Our starting design is an antibody Fv that sits against the RNAP delta factor of a Syntrophomonadaceae bacterium, making most of its contacts through the light chain (LC) and the rest through CDR-H3 of the heavy chain (HC).

The target: MQMGKKSEADWAYTIIEEKNGPVFVRDLIDEIIKRMNKSNDPKTSASIYTRINIDNRLVHIGEGYWVLRDK

The starting design: VH: EVKLVESGGGLVQPGGSLKLSCAASGITFSSYWMSWVRQTPEKRLEWVAYISSDGSKKYYPDTVKGRFTISRDNAKNSLYLQMSSLRSEDTAMYYCARNSTKNRPGGFMDVWGAGTTVTVSS VL: DIQMTQSPSSLSASLGGKVTITCKASQDIVFALAWYQHKPGKGPRLLIQYAFSLGPDIPSRFTGSGSGRDYSFSISNLEPEDIAIYYCLQFLSSSTFGGGTQLEIK

Backbone model:
């Protein structure tokens, strides 16, 4: 039985929510890799970044920092 | 087929003003952030403005802040750049470009027009 | 502001050969790097996004690599239509282009 699975973007949401403040994208990617037990290599990291950039719940506020969209 | 067509370039004296237009087709224009990017005579590319999909947020580098205004009319699928207090260093080919990401600032531009030339000269 | 240093400014190579262009950022840009091809009379064409990923309809003889501050772009099996200026773009923060590389083919 599989419990509900979080995507990379779901984890990004959760991590930023836990921080309750802006998170730098490098730290966000590294934490996602850790939480999902993914390979820590450049292509995996770049792929996660792509997923963060397209999720409407996440907002880039400049200098590589991300927050949750209000509403 | 996505298409961006710039217009409104020309020759203008220093201190003058010019308004560039960009007509978009083949996309849901109101879903995308848009940009103006220029190529100088030295072949350097420089970002000059971003605008959010609904037009509420606008961003400029210090080199043009206070002199250029980006705007859009989503009903007309059109993007604009109002340029004022023009200087010789504003001479460039100006490109309209679609930002790859929706509903967020920045990113890379995935669709570009062919450009319109602005020459600022006495 | 993030500075991008692109090298070389120009290069010449033979048909069917391979070239490599580099971009160095003034700080870690975390794969927020794109590569563009620009020919006269046309708008820039997106080749590579997120340091590695081919843009739409881009042939695999274009490749990207790198991490952190140091990124590379290569063209293999050079064709005459590859004569162009190539630019990197960092998009971690506001956009900064590299200075460009003029490619000639002999």
């Amino acid at each position: 039985m599989q419990m509900g699975k979080k995507s990379e973007a779901d984890w990004a949401y959760t991590i930023i929510e836990e921080k309750n403040g802006p998170v730098f994208v490098r730290d966000l990617i590294d934490e996602i890799i850790k939480r999902m037990n993914k390979s820590n290599d450049p292509k995996t990291s770049a792929s996660i970044y792509t997923r963060i950039n397209i999720d409407n719940r996440l907002v880039h506020i400049g200098e590589g920092y991300w927050v949750l969209r209000d509403k | 087929e996505v298409k961006l067509v710039e217009s409104g370039g020309g020759l203008v004296q220093p201190g003058g003003s010019l308004k560039l237009s960009c007509a978009a087709s083949g996309i849901t224009f109101s879903s995308y952030w848009m940009s103006w990017v220029r190529q100088t005579p030295e072949k350097r590319l420089e970002w000059v403005a971003y605008i959010s999909s609904d037009g509420s947020k606008k961003y400029y580098p210090d080199t043009v802040k206070g002199r250029f205004t980006i705007s859009r009319d989503n009903a007309k699928n059109s993007l604009y750049l109002q340029m004022s207090s023009l200087r010789s260093e504003d001479t460039a080919m100006y490109y309209c470009a679609r930002n790859s990401t929706k509903n967020r600032p920045g990113g890379f531009m995935d669709v570009w027009g062919a450009g319109t030339t602005v020459t600022v000269s006495s | 502001d993030i500075q991008m240093t692109q090298s070389p400014s120009s290069l010449s190579a033979s048909l069917g050969g391979k070239v490599t262009i580099t971009c160095k950022a003034s700080q870690d840009i975390v794969f927020a790097l794109a590569w563009y091809q620009h020919k006269p009379g046309k708008g820039p064409r997106l080749l590579i996004q997120y340091a590695f990923s081919l843009g739409p309809d881009i042939p695999s003889r274009f490749t990207g690599s790198g991490s952190g501050r140091d990124y590379s772009f290569s063209i293999s099996n050079l064709e005459p239509e590859d004569i162009a200026i190539y630019y990197c773009l960092q998009f971690l923060s506001s956009s900064t282009f590299g200075g460009g590389t003029q490619l000639e083919i002999k």

Nothing here comes from experiment: structures and binding effects alike are computed. Numbering runs sequentially along each chain, and residues without an HC or LC label are the target's.

LC V30, LC F31, LC Y50 and LC F52 cover a largely helical surface that includes V25, P42, A46 and Y49. LC D28 pairs with R26, CDR-L3 meets the loop at E63 and G64, and HC R104 reaches N53 and W66.

We begin with LC L33M, in CDR-L1, where the leucine has no lasting contact with the target. Should the binder carry this change, its affinity is predicted to rise, so this becomes our working design. The methionine makes no lasting contact either, but LC F31 gains Y49, LC S67 gains P42, and a hydrogen bond to N53 passes from LC Y50 to HC R104. The benefit is probably indirect, through how the loops settle.

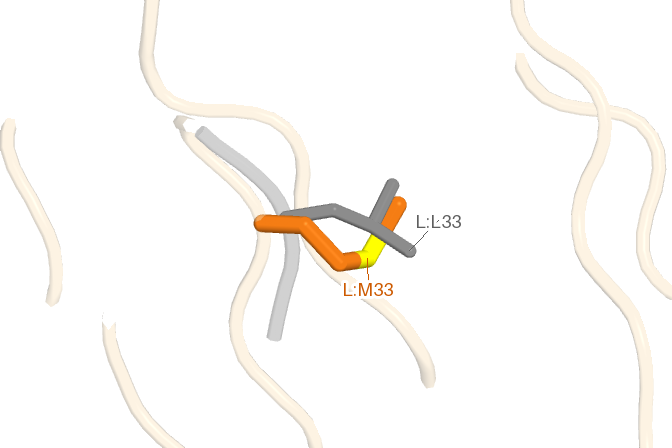
LC L33M, with no target residue near enough to draw; close-ups show old side chains in gray, new ones in orange and target residues in blue. Throughout, dashed lines are the polar contacts of just the one model drawn; the text counts only contacts that most of the models share.

Next door, LC A32T replaces an alanine resting on Y49. This variant's affinity is estimated to be lower than the working design's, so alanine stays. Threonine still meets Y49, but LC F31 loses it, which suggests that a branched side chain crowds this spot.

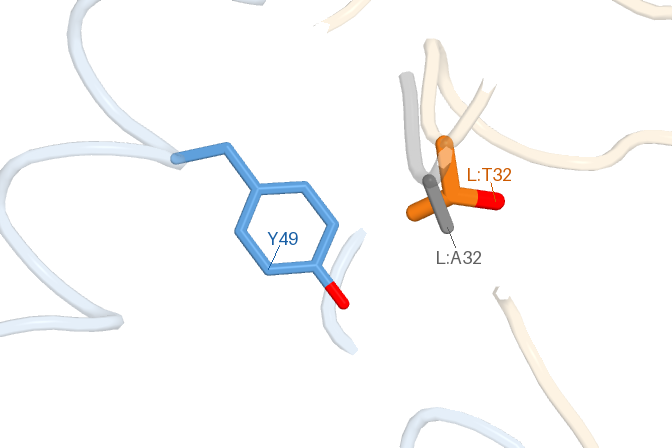
LC A32T beside target Y49.

Now take HC P105E + LC S53L. The CDR-H3 proline grazes H60, I61 and G62, and the CDR-L2 serine grazes T50. Following these changes, the modelled complex shows improved binding, and we keep both. The glutamate only brushes H60, while the leucine settles on A46. HC K102 and HC N103 gain hydrogen bonds to the target backbone, although LC F31 loses A46 and Y49. Removing proline may let CDR-H3 fit better, but this pair alone cannot assign the credit.

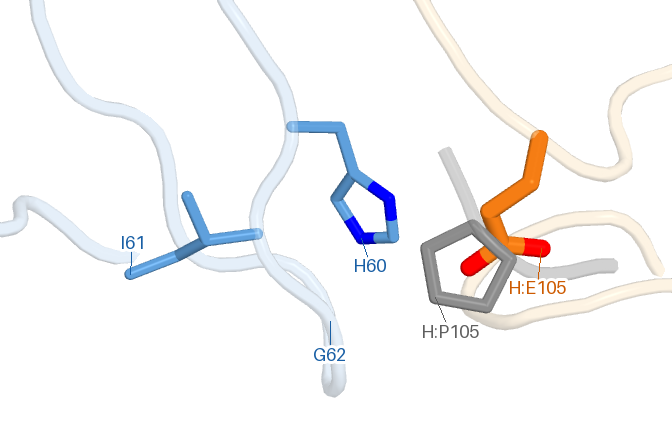
HC P105E near target H60, I61 and G62.

LC Y50L + LC F91L exchanges two aromatic rings. The tyrosine lies against A46, Y49 and T50 and hydrogen-bonds to N53, which the CDR-L3 phenylalanine just reaches. Should the binder carry both, its predicted affinity falls sharply, and we keep neither. LC L50 retains the packing but cannot make the hydrogen bond, and LC L91 has no stable contact. The lost bond and lost aromatic bulk could both matter.

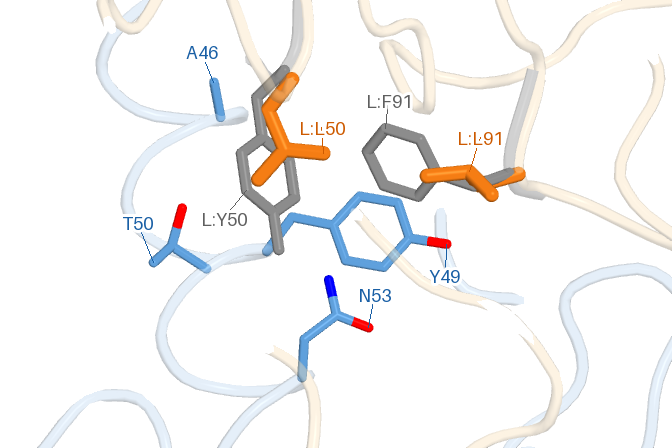
LC Y50L + LC F91L with target A46, Y49, T50 and N53.

HC E105P restores proline where the glutamate brushes H60. Affinity is estimated to be lower than the working design's, so glutamate remains. Proline touches H60 just as lightly, but HC K102 loses I54, and LC Y50 and LC L53 lose A46. Glutamate's advantage may therefore lie in backbone freedom more than in its own contacts.

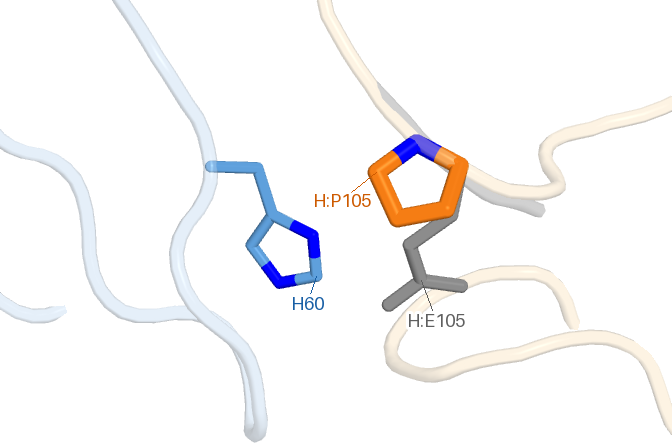
HC E105P beside target H60.

HC N99S + HC E105P combines that same change near H60 with one at a CDR-H3 asparagine that has no regular target partner. Following this pair, computed binding is greatly impaired, and we drop it. Neither new residue holds a contact, and LC F52 loses K43. Since proline alone costs less, the asparagine may help support the loop, though the contacts don't show how.

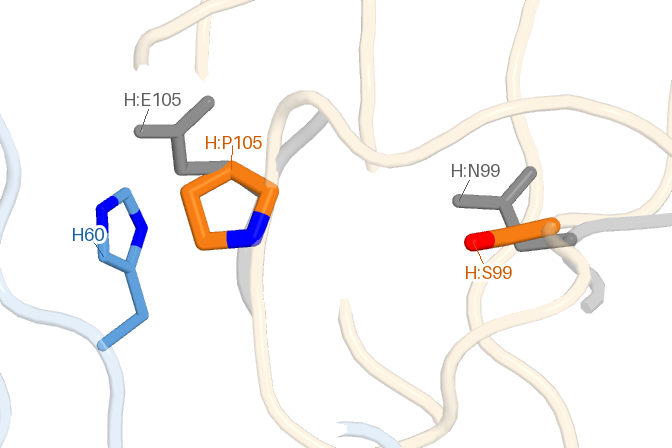
HC N99S + HC E105P with target H60.

In LC D28L + LC S93I, the old aspartate forms the salt bridge to R26, and the old serine lies against E63 and hydrogen-bonds to its backbone. Should the binder carry these, we expect affinity to fall steeply, so both are set aside. The variant cannot be placed reliably on the target, leaving its contacts unknown. Plausibly, hydrocarbon side chains leave those polar partners unsatisfied.

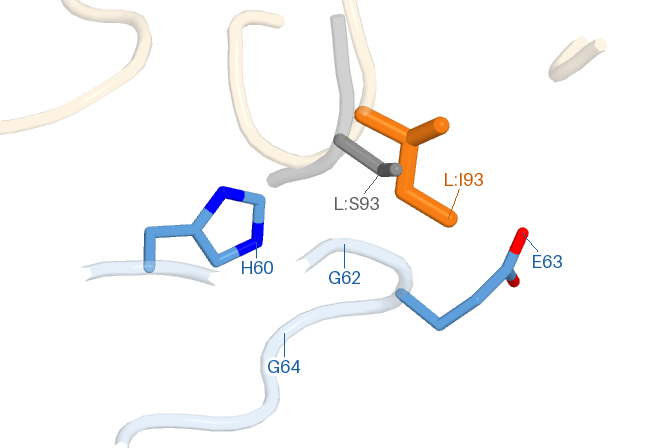
LC S93I, laid onto the working design's pose, with target H60, G62, E63 and G64.

Consider HC N103Q + LC D28Y. The asparagine hydrogen-bonds to the backbone of I52, D55 and L58 and rests against N53 and W66; the aspartate pairs with R26. Estimated affinity is far below that of the working design, which stands. Again the binding geometry is uncertain. Tyrosine cannot supply the salt bridge, and the longer glutamine may misplace its amide.

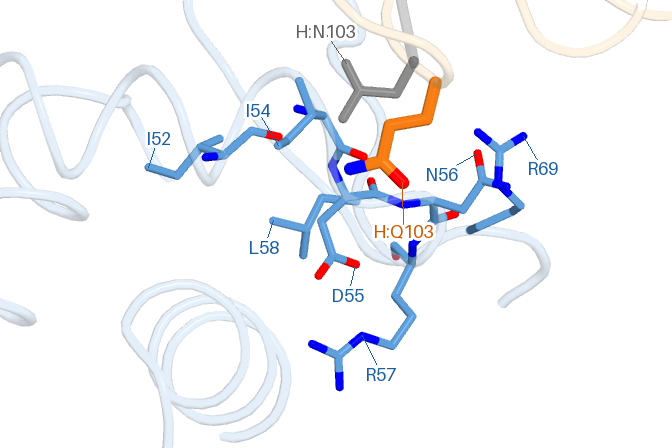
HC N103Q, laid onto the working design's pose, with target residues including I52, D55 and L58.

HC N103D + HC R104I alters that asparagine and the neighboring arginine, which hydrogen-bonds to N53 and leans on H60 and W66. Following these changes, the modelled complex binds much more weakly, and we discard them. The aspartate only skims N53 and H60, the isoleucine skims H60, and HC K102 lets go of N53 and I54. Neither new side chain donates hydrogen bonds, which probably loosens the loop's hold.

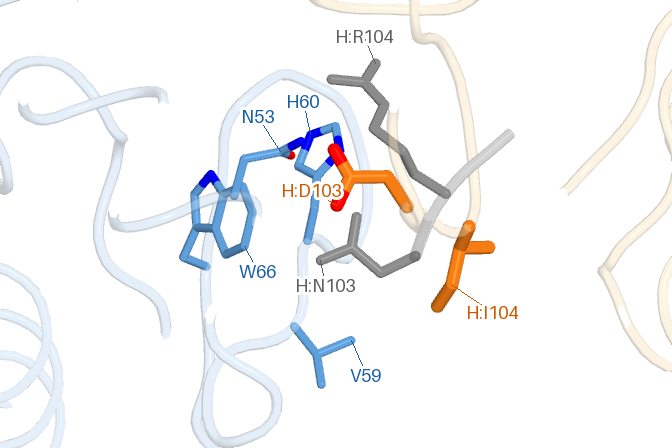
HC N103D + HC R104I, with the old binder laid onto the new pose, near target N53, V59, H60 and W66.

LC V30A + LC F91M changes a valine nestled against F24, V25 and R26, and the phenylalanine at the fringe of N53. Should the binder carry both, its predicted affinity drops a long way, so neither stays. Alanine reaches only R26, methionine remains marginal at N53, and HC R104 loses its bond there. Alanine looks too small for the hydrophobic patch, though methionine may share the blame.

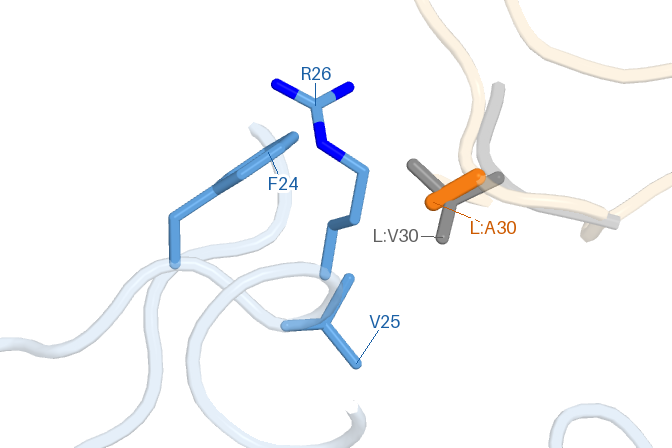
LC V30A against target F24, V25 and R26.

HC R104S changes just the arginine that meets N53, H60 and W66. This variant's affinity is estimated to be lower than the working design's, and we retain arginine. Serine keeps only H60, while HC K102 loses N53 and I54. The long side chain apparently both spans this surface and steadies its neighbors.

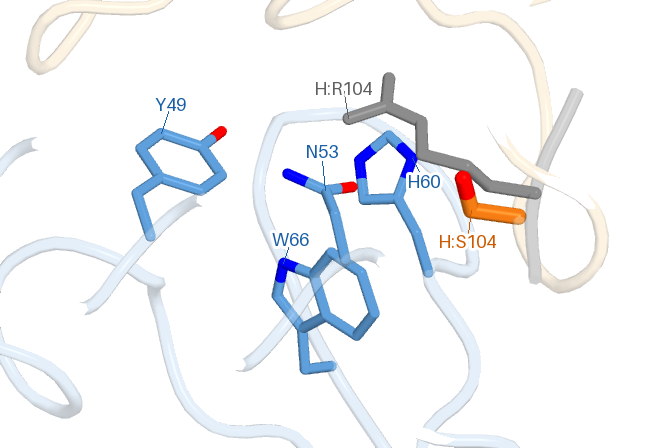
HC R104S with target Y49, N53, H60 and W66.

HC N103Y + LC L53S replaces the asparagine bonded to the backbone of I52, D55 and L58, and the leucine on A46. Following these changes, predicted binding improves, giving us a new working design. Tyrosine lies against N56, V59 and R69, and serine scarcely reaches T50. LC F31 gains I29, A46 and Y49, while HC T101 and HC K102 give up contacts around N53. New aromatic packing seems to outweigh the lost hydrogen bonds, although neither change is tested alone.

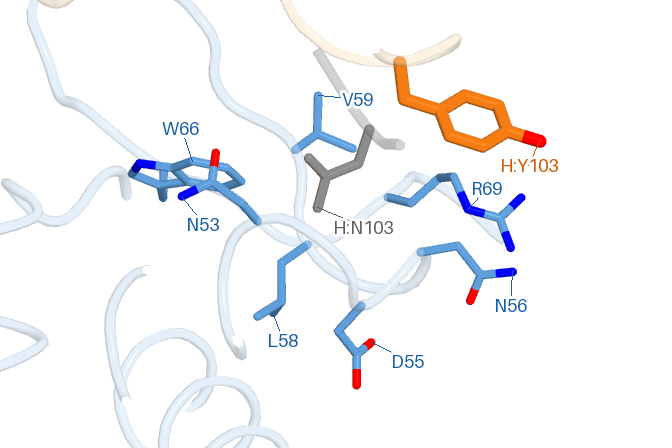
HC N103Y among target residues including N56, V59 and R69.

HC Y103F + LC V30L removes the hydroxyl from that ring on N56, V59 and R69, and enlarges the valine on F24, V25 and R26. Should the binder carry this pair, its computed affinity falls greatly, so we leave it behind. No dependable arrangement of the complex emerges. The hydroxyl may matter, or leucine may overfill its site; we have no contacts to decide.

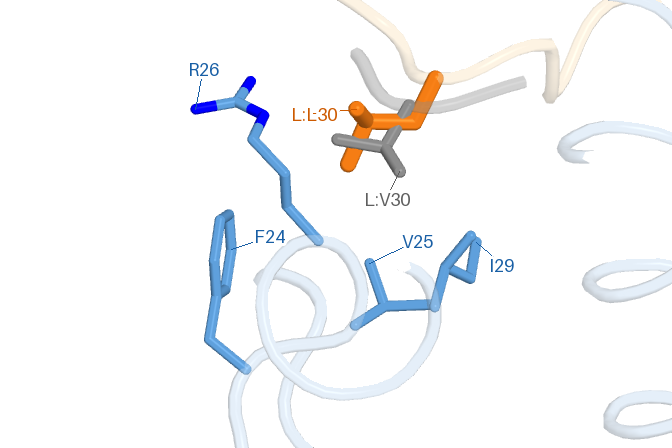
LC V30L with target F24, V25, R26 and I29.

HC Y103D + HC R104I replaces the same tyrosine and the arginine on N53 and H60. Affinity is estimated to be far lower than the working design's, and neither change is kept. Both new residues reach only H60, the aspartate faintly, and LC F31 loses I29 and Y49. The loop probably covers too little of the target.

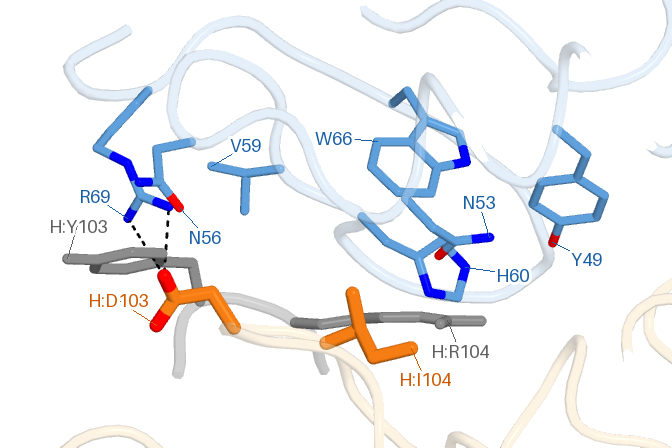
HC Y103D + HC R104I with target residues including N53, N56, V59, H60 and R69.

LC D28H changes only the aspartate paired with R26. Following it, predicted binding is severely impaired, so aspartate stays. The variant has no trustworthy placement, as with the pairs that put leucine or tyrosine here. All three remove the negative charge, which points to the salt bridge as an anchor.

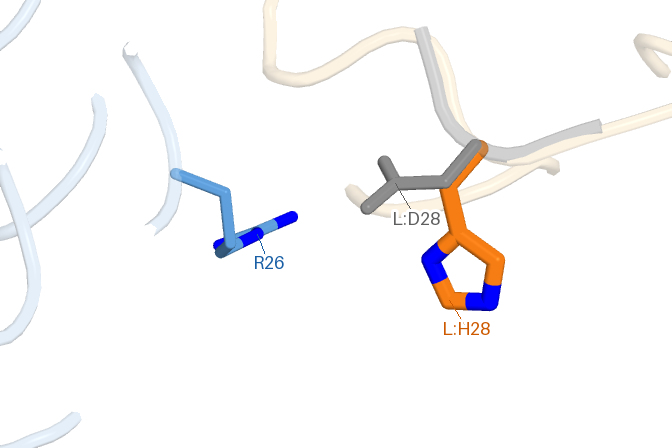
LC D28H, laid onto the working design's pose, beside target R26.

Our best design, then, carries LC L33M + HC N103Y + HC P105E, with LC S53 back as it began. It is predicted to bind far better than the start, through a confidently modelled interface in which HC E105 now hydrogen-bonds to H60 through its backbone and rests against I61.

Its sequence: VH: EVKLVESGGGLVQPGGSLKLSCAASGITFSSYWMSWVRQTPEKRLEWVAYISSDGSKKYYPDTVKGRFTISRDNAKNSLYLQMSSLRSEDTAMYYCARNSTKYREGGFMDVWGAGTTVTVSS VL: DIQMTQSPSSLSASLGGKVTITCKASQDIVFAMAWYQHKPGKGPRLLIQYAFSLGPDIPSRFTGSGSGRDYSFSISNLEPEDIAIYYCLQFLSSSTFGGGTQLEIK

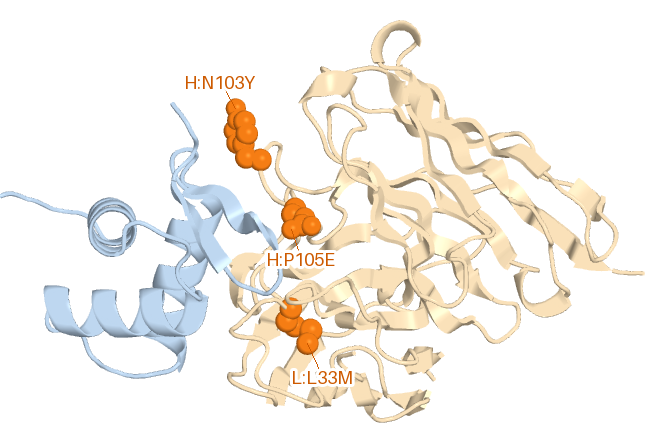
The final complex, with the target pale blue, the binder pale orange and side chains that differ from the start as orange spheres.

So what does this target want? On the light chain, the predictions favor aspartate at LC 28 facing R26, a small alanine at LC 32 and methionine behind the interface at LC 33. The favored design also has valine at LC 30, aromatic rings at LC 31, LC 50 and LC 52 along the helical surface, and serine at LC 93 for E63, though none of these is tested alone.

In CDR-H3, the predictions favor a long, hydrogen-bonding arginine at HC 104, glutamate over proline at HC 105 and, on evidence from paired changes, tyrosine at HC 103. They argue against removing the charge opposite R26, trading polar contacts for plain hydrocarbon, or stiffening the loop beside H60.